# Mutating a minibinder against an AraC family regulator

The target is an AraC family transcriptional regulator from Pseudomonadota.

Target sequence: MPICPPFFETVAIPQDRSLLVFDRRLPEFPFNWHYHPEFELTLTVGSRGMRFVGDDVGQYDDCDLVLIAPNVPHAFQSQELLRGASEHRAVVSWFAQGWIEGLIRLVPELSQVAGLLAEARRGLRFAPETAGRLRARILSLGALAPLEQVMGLQGLLAELAASDRTPLASGEVLVSNLPHDRLRLQKVLDHLHATYDQPLRLRPICDLVHLTESQLQRVFKRSTRMSITAYVAQLRLGRACQMLAQTEAPIGQIAQDSGFPDAAEFARRFRQARGVTPTAYRKAFRGGL

Starting binder sequence: MRILLQFIGVLANNGSISERSLRYLLRRYGKEALLEALEYFARIYRDDPEANAFARRVIRRVR

All structures and binding outcomes here are computed predictions, and none comes from an experiment.

## Lysine in place of Arg28

Lysine in place of Arg28, in the binder's second helix, leaves predicted binding about the same. The mutation preserves the positive charge, and neither version has a reliable placement on the target. The starting design remains the parent sequence.

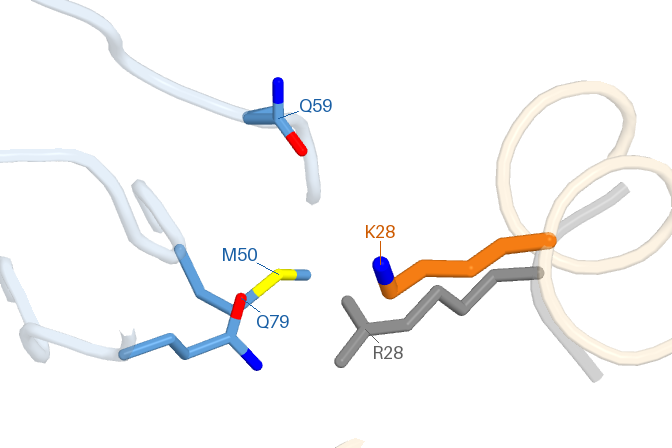
Lysine in place of Arg28 with target Met50, Gln59 and Gln79, showing the old side chain in gray, the new in orange and target residues in blue. Only one of the repeated predictions is pictured each time, with dashes for its possible hydrogen bonds; the description keeps to bonds found in a majority of the models.

## Leucine in place of Arg20 and Tyr45

With leucine in place of both Arg20 (second helix) and Tyr45 (third helix), the binder is predicted to bind worse. Both positions lose hydrogen-bonding groups, but without a dependable model of either complex, contacts cannot explain the decline. Both mutations are dropped.

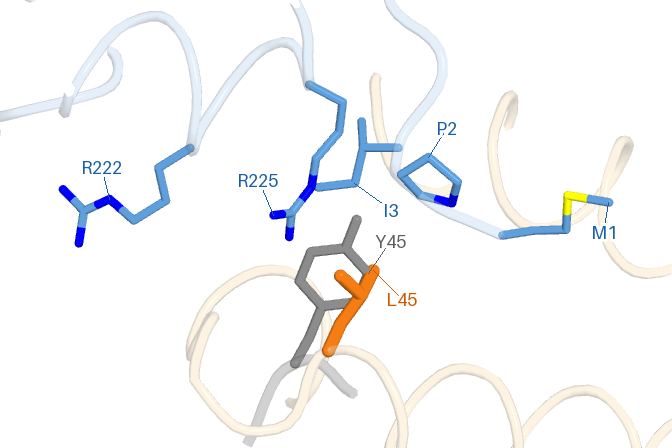
Leucine in place of Tyr45, with target Pro2, Ile3 and Arg225.

## Valine in place of Asn14

Valine in place of Asn14, in the first helix, is expected to help. The previously uncertain binder now takes a defined position, with Val14 against target Trp33, Gly54, Asp55 and Val173. A small nonpolar side chain probably suits this partly hydrophobic spot better than an amide, which is costly to bury. This variant becomes the parent sequence.

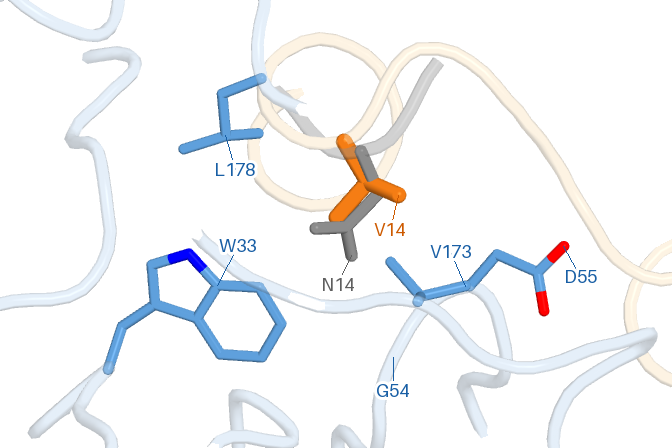
Valine in place of Asn14, with target Trp33, Gly54, Asp55 and Val173.

## Glycine in place of Leu11 and Val14

Glycine in place of both Leu11 and Val14 makes the binder far less likely to bind, by the model. In the parent sequence, Leu11 rests on target Asp55 and Val57, while Val14 covers the Trp33 patch. The variant has no settled placement. Glycine removes both side chains and may weaken the first helix, though neither mutation is tested alone. Neither is kept.

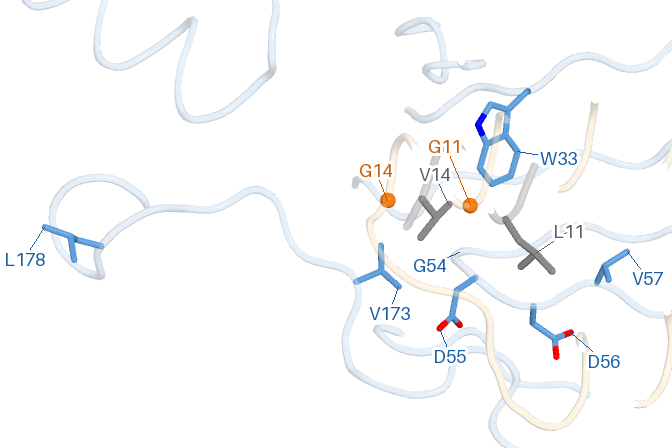
Glycine in place of Leu11 and Val14, with target Trp33, Asp55 and Val57.

## Tyrosine in place of Asn13, arginine in place of Ile17

Tyrosine in place of Asn13 with arginine in place of Ile17 is predicted to be very damaging. Asn13, in the first helix, lies against target Ile3 and Pro5, while Ile17, in the following loop, only grazes target Asp55. The mutated binder cannot be placed reliably. Either larger side chain might crowd the interface, and the parent sequence stands.

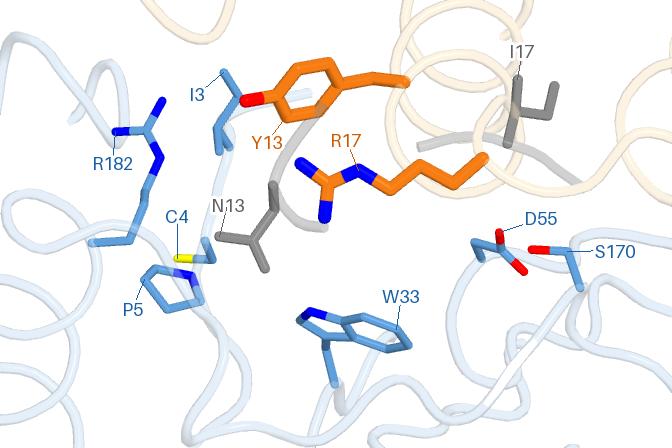
Tyrosine in place of Asn13 and arginine in place of Ile17, laid onto the parent's pose, with target Ile3, Pro5 and Asp55.

## Alanine in place of Ile17

Alanine in place of Ile17 is predicted to be harmless. Like isoleucine, it just brushes target Asp55, so a large nonpolar side chain seems unnecessary here. Elsewhere, the binder gains a backbone hydrogen bond to target Cys4 and loses packing on Val57 and Gly58. With no net gain, Ile17 stays.

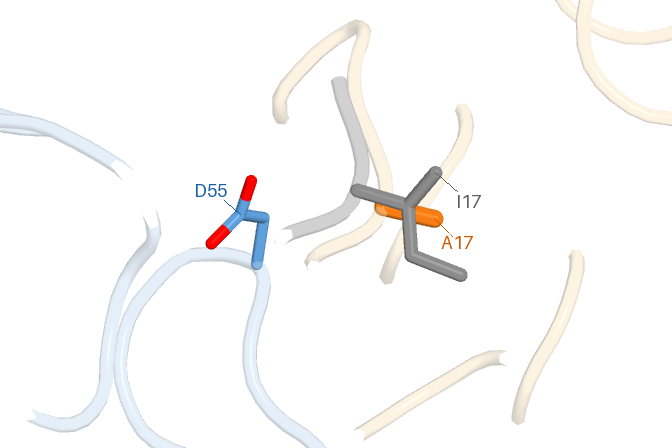
Alanine in place of Ile17, with target Asp55.

## Leucine in place of Val10, arginine in place of Ile17

A variant with leucine in place of Val10 and arginine in place of Ile17 is predicted to bind far worse. Val10, in the first helix, nestles among target Phe31, Trp33 and Phe52, but the variant's position is uncertain. Arg17 now appears in two large declines, making it a suspect, although its partners could also be responsible. Both mutations are discarded.

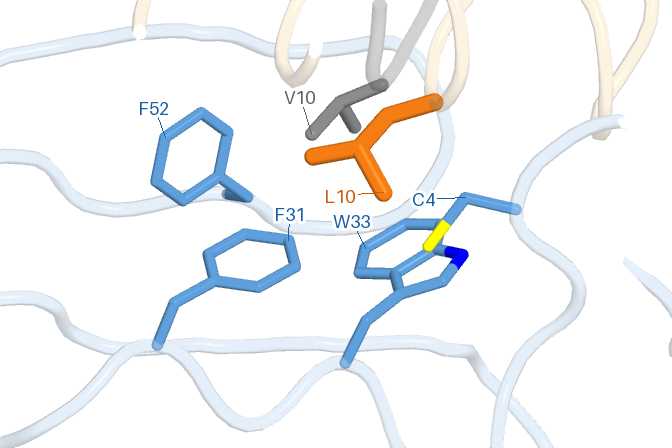
Leucine in place of Val10, with target Phe31, Trp33 and Phe52.

## Phenylalanine in place of Ser21

Phenylalanine in place of Ser21, in the second helix, is predicted to be tolerated, without benefit. Serine hydrogen-bonds to target Asp56 and the Val57 backbone, whereas the ring packs against Phe52 and Asp55 through Val57. The binder shifts, and its Phe7 leaves target Met50 and Val57 for Phe31. Gains and losses apparently cancel, and the parent sequence is unchanged.

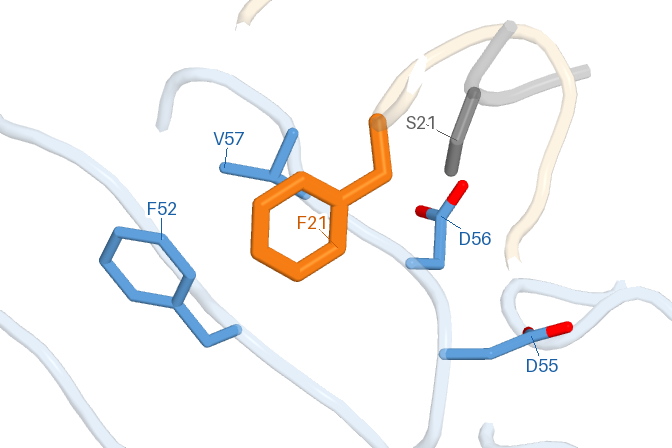
Phenylalanine in place of Ser21, with target Phe52, Asp56 and Val57.

## Tyrosine in place of Leu11, alanine in place of Asp48

Tyrosine in place of Leu11, together with alanine in place of Asp48, is expected to hurt. Leu11 packs on target Asp55 and Val57, while Asp48, in a binder loop, makes no lasting contact. No trustworthy complex emerges for the variant. The rigid ring may fit poorly, or losing the aspartate may disturb the loop. Neither mutation carries forward.

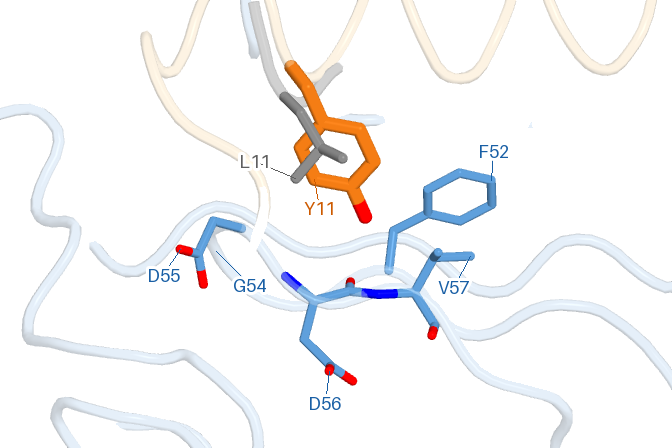
Tyrosine in place of Leu11, with target Asp55 and Val57.

## Asparagine in place of Tyr40

Predicted binding hardly changes with asparagine in place of Tyr40. This third-helix tyrosine has no consistent target partner, and asparagine only skims target Met1. The position seems peripheral, and Tyr40 is retained.

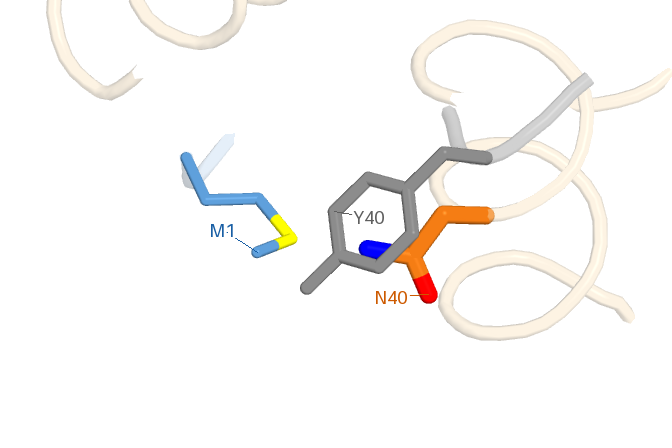
Asparagine in place of Tyr40, with target Met1.

## Isoleucine in place of Val10, phenylalanine in place of Ala51

Isoleucine in place of Val10 and phenylalanine in place of Ala51 are together predicted to be neutral. Ile10 keeps valine's three aromatic partners and adds target Cys4. In the fourth helix, Phe51 packs on target Ile3, which alanine scarcely reaches. The second helix, however, loses packing on target Val57 and Gly58, perhaps offsetting these gains. The variant is set aside.

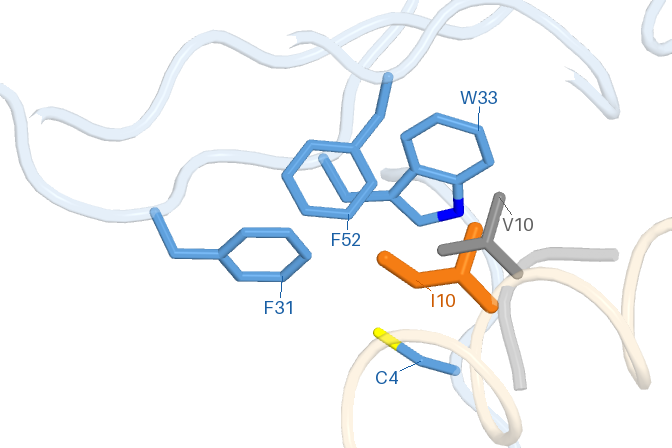
Isoleucine in place of Val10, with target Cys4, Phe31, Trp33 and Phe52.

## Methionine in place of Leu11, glutamine in place of Ser16

With methionine in place of Leu11 and glutamine in place of Ser16, the binder is about as likely to bind, by the model. Met11 keeps contact with target Asp55 but loses Val57. Gln16, in the loop, preserves serine's hydrogen bond to Asp55 and adds packing there. Each retains its predecessor's general chemistry, which may explain the tolerance. The parent sequence stays.

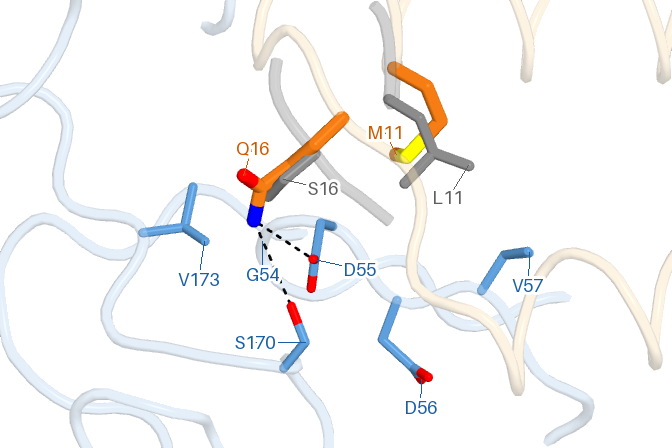
Methionine in place of Leu11 and glutamine in place of Ser16, with target Asp55 and Val57.

## Glycine in place of Ser21, phenylalanine in place of Tyr24

Glycine in place of Ser21 with phenylalanine in place of Tyr24 is predicted to bind far better. Gly21 gives up serine's hydrogen bonds and only lightly touches target Asp56 and Val57. One helical turn along, Phe24 keeps tyrosine's contacts with target Gly58 and Gln59 and adds Met50 and Val57.

Removing the serine side chain may let the helix settle against the target's strand, while a ring without a hydroxyl may suit the nonpolar surface. Their contributions cannot be separated, and both enter the parent sequence.

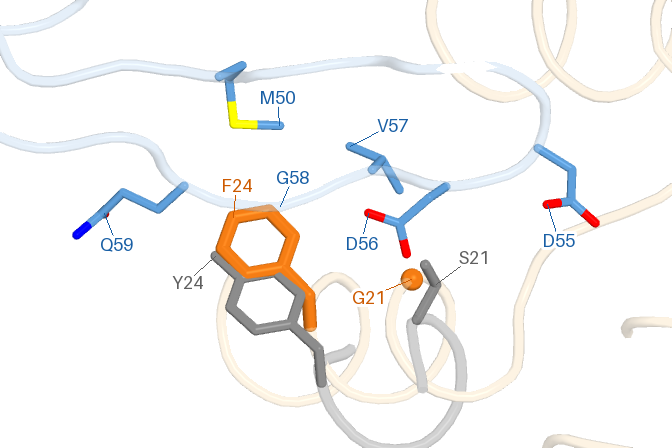
Glycine in place of Ser21 and phenylalanine in place of Tyr24, with target Met50 and Asp56 through Gln59.

## Leucine in place of Phe24, isoleucine in place of Leu25

Leucine in place of Phe24 plus isoleucine in place of Leu25 is predicted to be harmful. Leu24 still meets target Met50, Val57 and Gly58 but loses Gln59, and Ile25 gives up leucine's packing on Val57. Although binder Leu11 picks up Val57, the second helix covers less of the strand, a plausible cause. Phe24 and Leu25 remain.

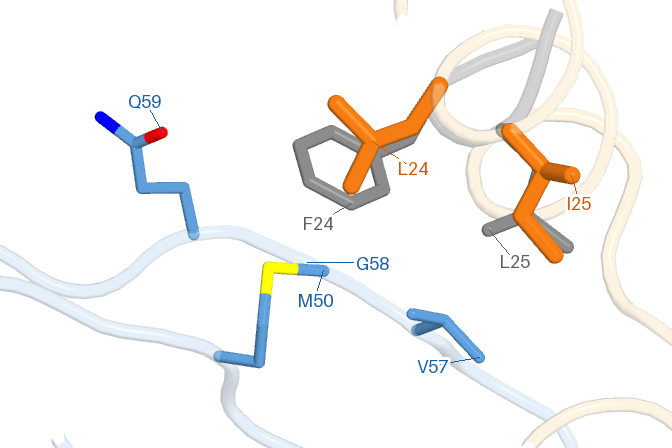
Leucine in place of Phe24 and isoleucine in place of Leu25, with target Met50, Val57 and Gln59.

## Methionine in place of Phe7

Methionine in place of Phe7, in the first helix, is expected to make little difference. Both side chains pack on target Met50 and Phe52, suggesting that nonpolar bulk matters more here than an aromatic ring. The parent sequence keeps Phe7.

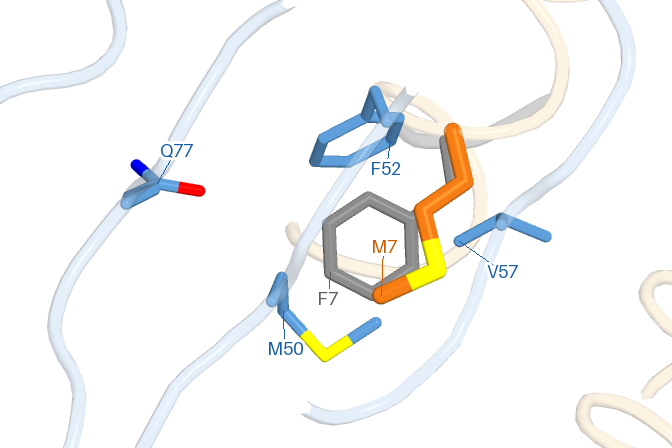
Methionine in place of Phe7, with target Met50 and Phe52.

## Glutamate in place of Ile3 and Ile44

Glutamate in place of both Ile3 and Ile44 is predicted to be advantageous. In the first helix, Glu3 grazes target Gln79, where isoleucine has no steady partner. In the third, Glu44 loses isoleucine's faint contact with target Met1. These contacts do not explain the gain, though charged residues may suit positions at the interface's edge. Both mutations are kept.

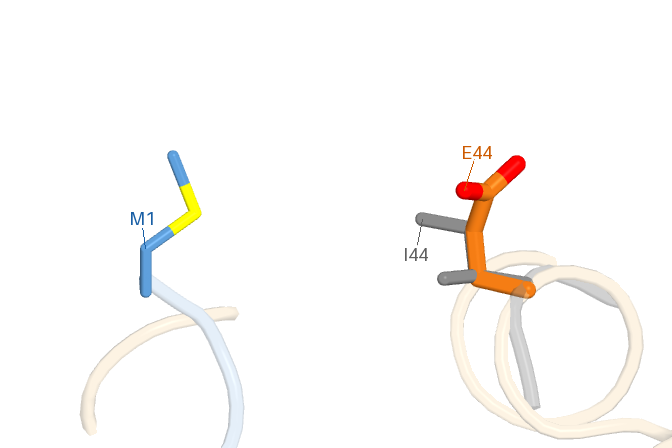
Glutamate in place of Ile44, with target Met1.

## The resulting design

The best design carries Glu3, Val14, Gly21, Phe24 and Glu44. It has a confidently modelled interface and is predicted to bind far better than the starting sequence.

Final binder sequence: MRELLQFIGVLANVGSISERGLRFLLRRYGKEALLEALEYFAREYRDDPEANAFARRVIRRVR

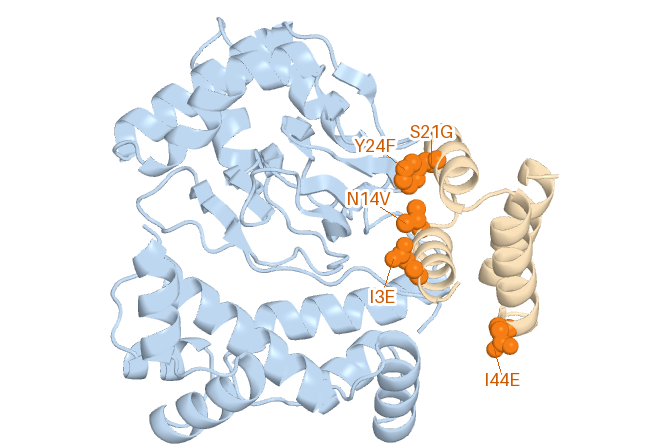
The whole final complex, with the target pale blue, the binder pale orange and side chains that differ from the start as orange spheres.

## What this target wants from a binder

The predictions favor a nonpolar first-helix face against target Phe31, Trp33, Met50 and Phe52. That means a bulky hydrophobic residue at binder position 7, valine or isoleucine at 10, and valine at 14, the only single mutation predicted to help. Leucine or methionine suits position 11. In the second helix, they favor Gly21 paired with Phe24, alongside Leu25, over the target strand around Val57.

Polar contacts border this core in the model. Binder Ser16 and Ser18 hydrogen-bond to target Asp55 and Asp56, and binder Arg20 forms a salt bridge with Asp56. Binder Phe41 and Tyr45 pack on the target's N-terminus. Binder Glu50 pairs with target Arg182, though it also lies near the like-charged Asp181. Glutamates are favored together at peripheral positions 3 and 44.

The predictions argue against glycines at 11 and 14, arginine at 17, tyrosine at 11 or 13, leucines at 20 and 45, and Leu24 with Ile25. Leucine at 10 is also uncertain. Each warning comes from paired mutations, so it applies most firmly to the combinations tried.